Q: What is the target, and what does the binder look like at the outset?
Target, a DUF1826 domain-containing protein from Betaproteobacteria: MQPHHSSATLQPARHTVPDDAPPSLSRSDSLLDLTAIFAPQTRIAILERAPDSGISAYLDTLATRGELRLGLRCVIDAGTAPELKHWPAEAGRRALEEDIAFISGAYGELLGCARVGLRLEVLGSAMCPRFHVDHTGIRLLCTYRGDGTEWLDERYADRRWLGAAAQGQADEDSGLICSARGIHRIAPFALALLKGDAWQGNAGQGLIHRSPVVSAALAPRVVLALDAIW
Starting binder, a nanobody of 121 residues: QVQLVESGGGLVQAGGSLRLSCTASGYSISGYFMAWYRQAPGKERELVAAITISGLAGYADSVKGRFTISRDNTKNTVSLQMDSLKPEDTAVYYCNAVPTNPNLPGDPDFWGQGTQVTVSS

Folding the sequences together gives this model.
């Protein structure tokens, strides 16, 4: 548990004591268990995976040499991957392509979509550094390099302060975060399904999340995002 | 509107089998993720089995190897074959439908009224 005590700490109502497992999270040991994302109360489903050392070494080498500069955005058939034409043709590139193909196939199977919108982002700074909700269905994220996406447990969130209601204040100051205990981070290489506001029956209930700060030691951050194409 | 009607429940001795069926009306289930949940008295409703639009099935640990979910889009049904039943399987079983494609019409909270399964020792 992170240090959390502040003078403005909101206590659990009644006699409920917070546990370690957020109720909106499903943590899975297998790919098929990611179907838990479809349960009405689940807003995020995570499959932890051991990092692939070949992919990590490739990305670290490219980052050290200043050769990791451009991501890509495209539409692919589920179960395939784009060619990484502009990325150095070295050991590890094929492993990354194969992992992307595996992930896109699993995503297409889970959602029942034949086509997938793919973004492989190479980021020197946080893309969306403030807590927000996307107007999306179910999005897949996987961080290959750097810190994973942060998300906010609903038990410690006050949605009245989302977006414009925060009046430009930082997340930590706006009233949105009732306790820092509610802030969680997705592990690198984990497959995360995030349920957005456009998911049927989920208006106003999309997962609150933000991009992490990108440290100089871990820059650039490399993250895969997939969305279903219909 | 989508309506889901479960059938096939009943009383069975331990070790026996039942086949539950859920028939949808209003829309084709071909665009729907389908699941079976169950609720025993005094317990929360729990996921038992689920099947993707393409037919990939998943199961709760407590039922793996004993239960089989299947779908037949031409009959607009989803089924749960339950073998080697145990008294712990006693519950009301509910069919659930979730559209994954946002362009499909429907209410994502579609539930049947439930069918009772009672397994006697």
């Amino acid at each position: 548990m992170q240090p959390h005590h502040s003078s403005a700490t909101l206590q659990p109502a009644r006699h409920t004591v917070p546990d370690d497992a957020p109720p909106s999270l499903s943590r899975s040991d297998s790919l098929l268990d990611l179907t838990a994302i479809f349960a009405p109360q689940t807003r995020i489903a995570i499959l932890e995976r051991a990092p692939d050392s070949g992919i990590s070494a490739y990305l670290d080498t490219l980052a050290t040499r200043g050769e990791l500069r451009l991501g890509l955005r495209c539409v692919i058939d589920a179960g395939t991957a784009p060619e990484l034409k502009h990325w150095p043709a070295e050991a590890g590139r094929r492993a990354l392509e194969e992992d992307i193909a595996f992930i896109s196939g699993a995503y297409g199977e889970l959602l029942g979509c034949a086509r997938v919108g793919l973004r492989l982002e190479v980021l020197g700074s946080a893309m969306c550094p403030r807590f927000h909700v996307d107007h999306t269905g179910i999005r897949l994220l996987c961080t290959y390099r750097g810190d994973g996406t942060e998300w906010l447990d609903e038990r410690y969130a006050d949605r009245r302060w989302l977006g414009a209601a925060a009046q430009g204040q930082a997340d930590e100051d706006s009233g949105l975060i009732c306790s820092a205990r509610g802030i969680h981070r997705i592990a690198p290489f984990a497959l995360a399904l995030l349920k957005g506001d456009a998911w049927q029956g989920n208006a106003g209930q999309g997962l609150i999340h933000r991009s992490p700060v990108v440290s100089a030691a871990l820059a650039p951050r490399v993250v895969l995002a997939l969305d279903a194409i219909w | 509107q989508v309506q889901l009607v479960e059938s096939g429940g009943g009383l069975v001795q331990a070790g026996g089998s039942l086949r539950l069926s859920c028939t949808a009306s209003g829309y084709s289930i071909s665009g729907y993720f389908m699941a079976w949940y169950r609720q025993a008295p005094g317990k929360e409703r729990e996921l038992v089995a689920a099947i993707t639009i393409s037919g990939l099935a998943g199961y709760a640990d407590s039922v793996k190897g004993r239960f089989t979910i299947s779908r037949d889009n031409t009959k607009n049904t989803v089924s749960l074959q339950m073998d080697s039943l145990k008294p712990e399987d006693t519950a009301v079983y509910y069919c659930n439908a979730v559209p994954t494609n946002p362009n499909l019409p429907g209410d994502p909270d579609f539930w049947g009224q439930g069918t009772q399964v009672t397994v006697s020792s």

A: The target's name marks a domain family without an assigned function, and the sequence may be one domain of a larger protein. The nanobody is numbered straight along its chain. Both the structures and the binding effects here are computed, not measured, and they could be wrong.

Q: What does the site offer?

A: Mostly greasy surface: target helix residues Leu32, Thr35, Phe38 and Leu111, with Trp199 and Trp230 on loops. Glu109 adds a negative charge, and Gly108, Gly112, Cys113 and Gln200 lie nearby. In the starting model, the binder's CDR1 and CDR2 cover the helices, while CDR3 reaches the tryptophans.

Q: Take F33G/V98Y/N101Y first. What do those binder residues do before the change?

A: Phe33 in CDR1 packs against target Thr35 and Phe38. In CDR3, Val98 rests on Trp199 and Asn101 on Trp230. For the mutant, predicted binding is much weaker, and the model no longer settles on a binding pose, so there are no new contacts to trust. Glycine has no side chain to replace the Phe33 ring, which may contribute, but the three edits can't be separated. The start remains the working design.

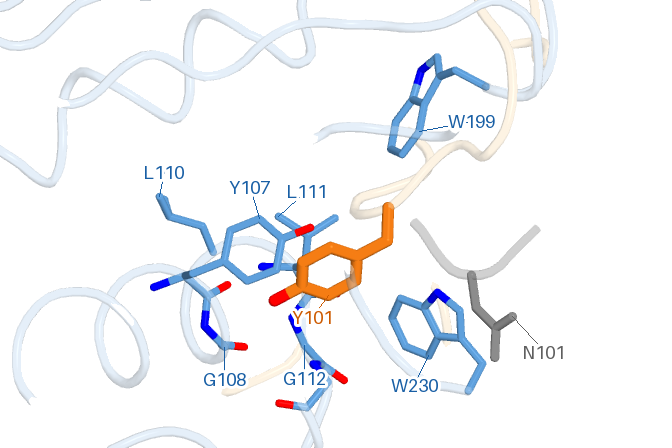
Close-up of N101Y laid onto the earlier design's pose, with the old side chain gray, the new one orange and target residues including Leu111, Trp199 and Trp230 blue. Throughout, dashed lines are the polar contacts of just the one model drawn; a bond that most other predictions lack is treated as absent in the text.

Q: And P99R, alone in CDR3?

A: Pro99 makes only slight contact with target Trp199 and Gln200. With arginine there, predicted binding is stronger, and P99R is carried forward. Arg99 now forms a hydrogen bond to Gln200 through its backbone, not its long charged side chain. That added bond is the likely reason.

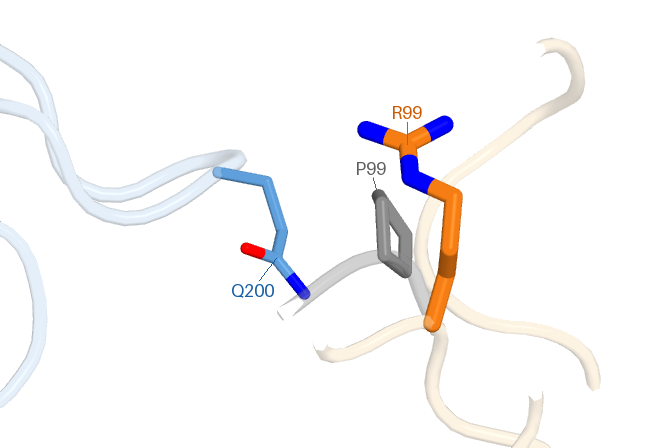
Close-up of P99R beside target residue Gln200.

Q: Now two CDR2 edits together, L56V/G58A. What is there beforehand?

A: Leu56 packs on target Leu32 and Glu109, while Gly58 only grazes Leu32. Predicted binding is stronger again, so both edits join the working design. Val56 now packs on Leu31 and Glu109, and Ala58 on Leu31 and Leu32. Elsewhere, the backbone of Pro108 gains a hydrogen bond to Gln200. Alanine's small greasy side chain plausibly suits the leucines, though this mutant doesn't show which edit matters more.

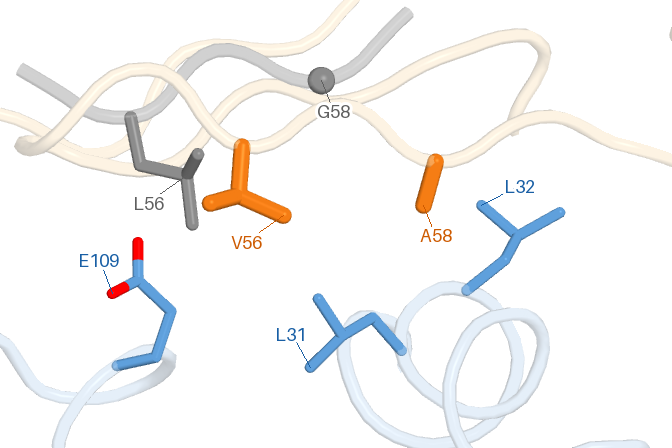
Close-up of L56V and G58A, with target residues Leu31, Leu32 and Glu109 drawn.

Q: What about G31D/S54R/D107E, spread over all three CDRs?

A: Gly31 and Asp107 have no steady contact with the target; Ser54 in CDR2 hydrogen-bonds to Glu109. The mutant's predicted binding is stronger, and all three edits are kept. Asp31 and Glu107 still touch nothing steadily. Arg54, however, uses its side chain to hydrogen-bond to the backbone of Gly108 and Cys113, and it packs on Glu109 and Gly112. Val98 also regains its packing on Trp199. A positive side chain beside negative Glu109 is a sensible explanation, but the edits come as a group.

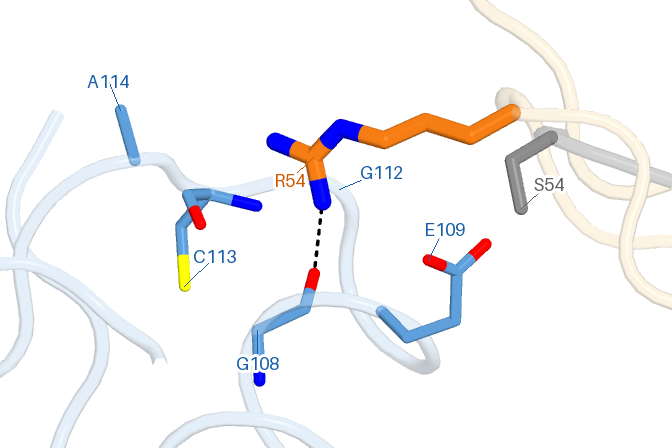
Close-up of S54R, with target residues including Gly108, Glu109, Gly112 and Cys113 drawn.

Q: On that updated working design, consider P102I/N103R/P108F in CDR3.

A: Pro102 packs on target Trp230, and Asn103 just brushes it. Pro108 packs on Gln200 and holds it with a backbone hydrogen bond. Predicted binding is weaker for this mutant, so the working design stands. Ile102 turns to Gly137 and Trp199, and Arg103 takes up packing on Trp230. Phe108 still packs on Gln200 but loses the backbone bond. That loss, together with the move of residue 102 off Trp230, may explain the result.

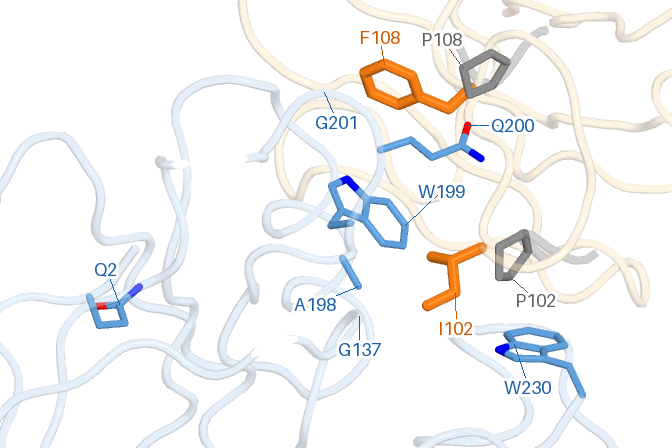
Close-up of P102I and P108F, with target residues including Gly137, Trp199, Gln200 and Trp230 drawn.

Q: Suppose the edits are A57L/A58K/V98M?

A: Ala57 lies lightly against target Leu32, Ala58 packs on it, and Val98 packs on Phe38 and Trp199. Predicted binding is much weaker, with no reliable pose, and the working design is unchanged. All three new side chains are larger, and Lys58 would bring a charge to a greasy spot. Either could hurt, but the model can't say which does.

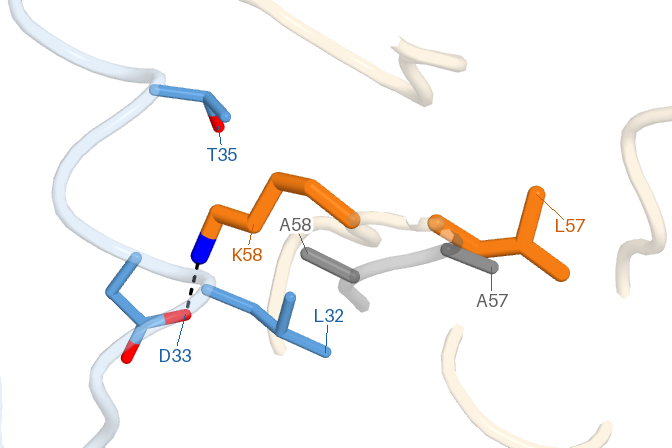
Close-up of A58K and A57L, with target residues Leu32, Asp33 and Thr35 drawn.

Q: F33A/R99S/T100I touches CDR1 and CDR3. What is at stake?

A: Phe33 packs on target Thr35 and Phe38, and the Arg99 backbone bonds to Gln200. Thr100 packs on Phe38, Leu111 and Trp199, and its side chain hydrogen-bonds to the backbone of Leu111. The mutant is predicted to bind much more weakly, and its pose is unreliable; the working design stays. Isoleucine's side chain can't form Thr100's hydrogen bond, and alanine lacks Phe33's ring. Both losses are plausible causes, neither of them isolated.

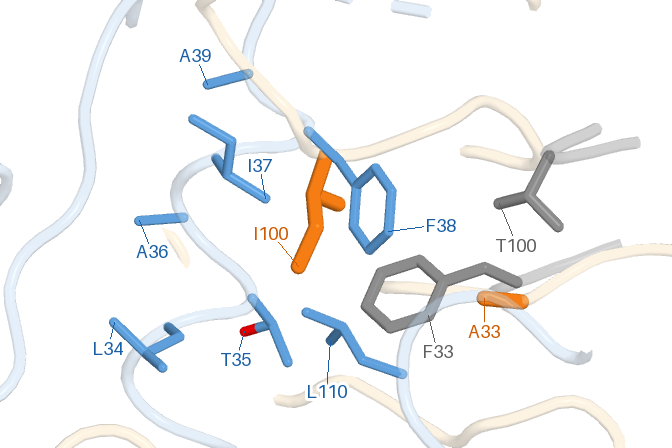
Close-up of T100I and F33A laid onto the earlier design's pose, with target residues including Thr35, Phe38 and Leu110 drawn.

Q: What does P102A do by itself?

A: Pro102 packs on target Trp230. With alanine, predicted binding is much weaker, and the edit is dropped. The binder shifts in its pose: Ala102 packs on Trp199 instead, and Pro108 loses its backbone bond to Gln200. As a single edit, this one can be blamed directly. Alanine is smaller than proline, and the lost Trp230 contact is the likely root.

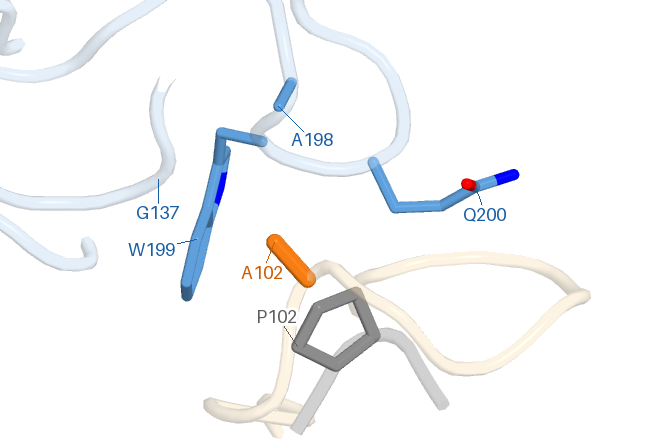
Close-up of P102A, with the old binder laid onto the new pose and target residues Gly137, Ala198, Trp199 and Gln200 drawn.

Q: And A58G/N101R/N103R?

A: Ala58 packs on target Leu32 and Asn101 on Trp230, which Asn103 only skims. Predicted binding is much weaker, so nothing is carried forward. Gly58 barely meets Leu32, Arg101 keeps to Trp230, and Arg103 packs on Gln200. The pose shifts, and Pro108 loses both its packing on Gln200 and its backbone bond there. Two added arginines may disturb how CDR3 sits, but A58G is also in the mix.

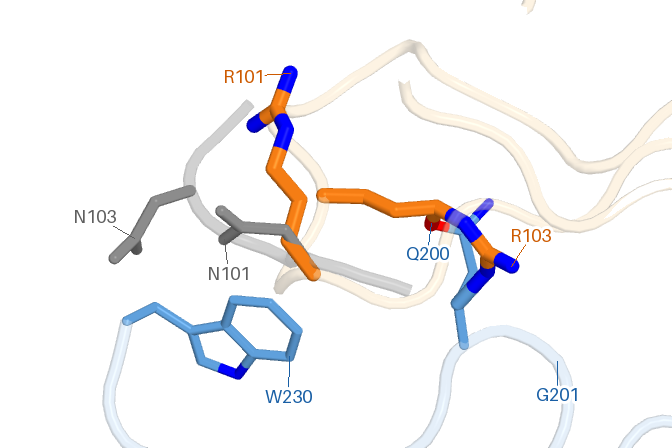
Close-up of N103R and N101R, with the old binder laid onto the new pose and target residues Gln200, Gly201 and Trp230 drawn.

Q: What about R54T/R99S/N103Y?

A: Arg54 bonds to the backbone of target Gly108 and Cys113 and packs on Glu109 and Gly112. Arg99 holds Gln200 through its backbone, and Asn103 lightly touches Trp230. Predicted binding is much weaker, no dependable pose emerges, and the working design remains. Threonine is shorter and uncharged, so it probably can't replace Arg54's reach, though the other two edits may share the blame.

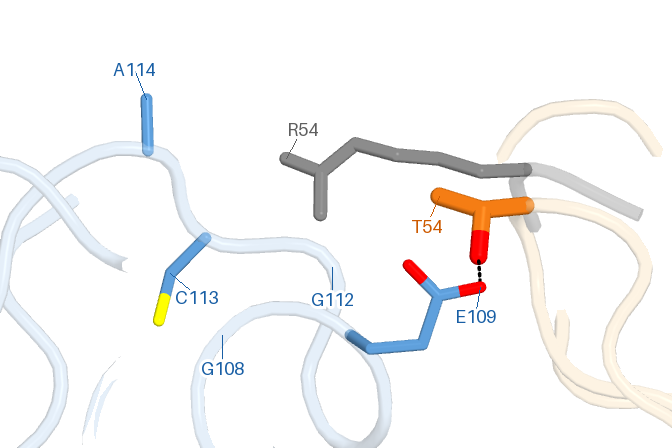
Close-up of R54T, with target residues including Gly108, Glu109, Gly112 and Cys113 drawn.

Q: Now A58G alone, which puts back the starting residue?

A: Ala58 packs on target Leu32. Predicted binding is weaker without it, and alanine stays. Gly58 hardly touches Leu32, and Arg54 loses its hydrogen bond to the backbone of Gly108. Here the edit is isolated: the missing methyl group probably costs greasy contact.

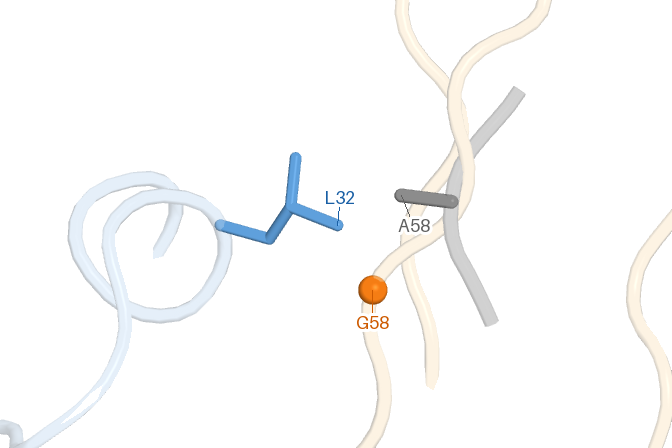
Close-up of A58G beside target residue Leu32.

Q: How does A58G/P102I/N103D fare?

A: Ala58 packs on target Leu32 and Pro102 on Trp230, with Asn103 close to the latter. The mutant's predicted binding is much weaker, so the working design holds. Gly58 barely reaches Ser28 and Leu32, Ile102 moves to Ala198 and Trp199, and Asp103 packs on Trp230. The pose shifts; Val56 loses Leu32, and the backbones of Arg99 and Pro108 lose their bonds to Gln200. New hydrogen bonds, from the Ala57 backbone to Ser28 and from the Arg99 side chain to Gln200, don't appear to compensate.

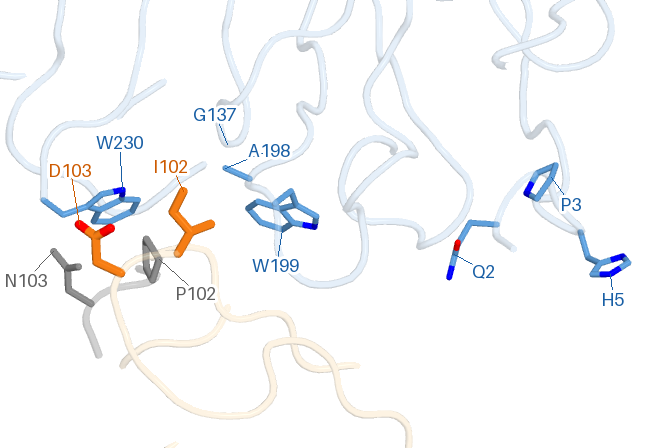
Close-up of P102I and N103D, with target residues including Gly137, Ala198, Trp199 and Trp230 drawn.

Q: And N101R/N103E/P108G?

A: Asn101 packs on target Trp230, Asn103 grazes it, and Pro108 both packs on Gln200 and bonds to it through its backbone. Predicted binding is weaker, and the edits are not kept. Arg101 still packs on Trp230, Glu103 still grazes it, and Gly108 keeps the backbone bond. What disappears is the packing on Gln200, since glycine has no side chain. That may matter, but the contacts explain the result only partly.

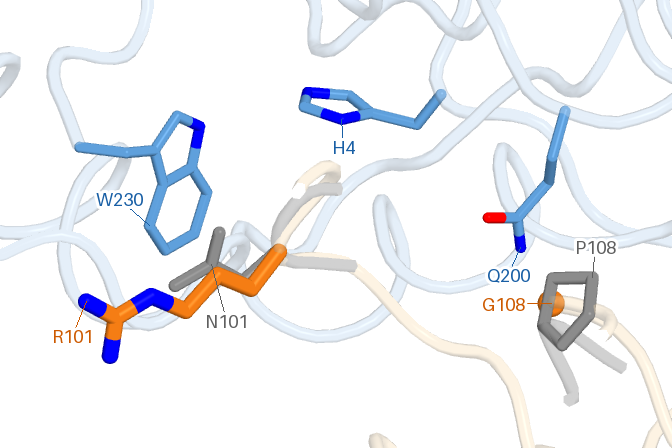
Close-up of P108G and N101R, with target residues His4, Gln200 and Trp230 drawn.

Q: What of R54N/G55D/N101V?

A: Arg54 makes its bonds to target Gly108 and Cys113 and packs on Glu109 and Gly112. Gly55 sits lightly by Glu109, and Asn101 packs on Trp230. Predicted binding is much weaker, the pose is lost, and the working design is retained. Replacing a positive charge and adding a negative one near Glu109 is a likely problem, though N101V can't be ruled out.

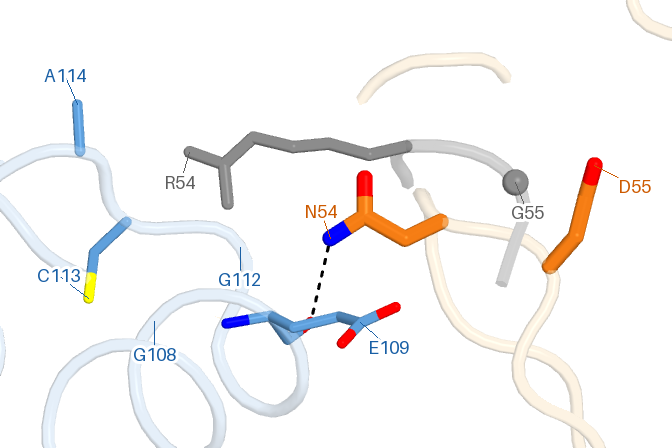
Close-up of R54N and G55D, with target residues including Gly108, Glu109, Gly112 and Cys113 drawn.

Q: And R54G/P102I?

A: Arg54 has the same contacts as before, and Pro102 packs on target Trp230. Predicted binding is much weaker, again without a trustworthy pose, so neither edit is adopted. Glycine offers no side chain to replace Arg54's contacts, which may weigh heavily, but the pair isn't separated.

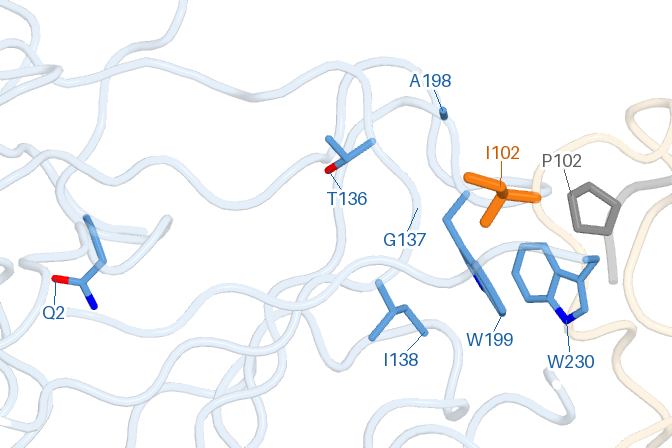
Close-up of P102I, with target residues including Gly137, Ala198, Trp199 and Trp230 drawn.

Q: Which design is best overall?

A: The working design carrying P99R, L56V/G58A and G31D/S54R/D107E. Its predicted binding is much stronger than the start's, and its modelled interface is confident.
Final binder: QVQLVESGGGLVQAGGSLRLSCTASGYSISDYFMAWYRQAPGKERELVAAITIRGVAAYADSVKGRFTISRDNTKNTVSLQMDSLKPEDTAVYYCNAVRTNPNLPGEPDFWGQGTQVTVSS

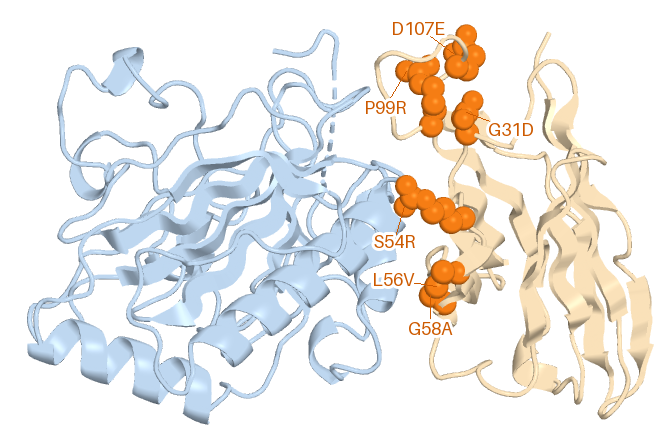
The whole final complex, with the target pale blue, the binder pale orange and the side chains that differ from the start shown as orange spheres.

Q: So what does this target want from a binder?

A: The predictions favor a small greasy residue at 58, where alanine beats glycine against target Leu32, and proline at 102 against Trp230. These are the best-supported lessons: A58G and P102A each weaken predicted binding alone, and isoleucine at 102 appears only in weaker mutants. Arginine at 54 looks valuable beside Glu109; threonine, asparagine and glycine there all accompany a lost pose, though always with other edits. At 99, arginine improves on proline, apparently through a backbone bond to Gln200.

More tentatively, the predictions favor keeping an aromatic ring at 33 for Phe38, threonine at 100 for Leu111, valine at 98 for Trp199 and proline at 108 for Gln200. No replacement at 101 or 103 helps, but none is tested alone. It seems wise to avoid extra negative charge near Glu109 and bulk or charge around 57 and 58. One untested concern remains: binder Asp61 sits close to target Asp29, and the like charges may repel.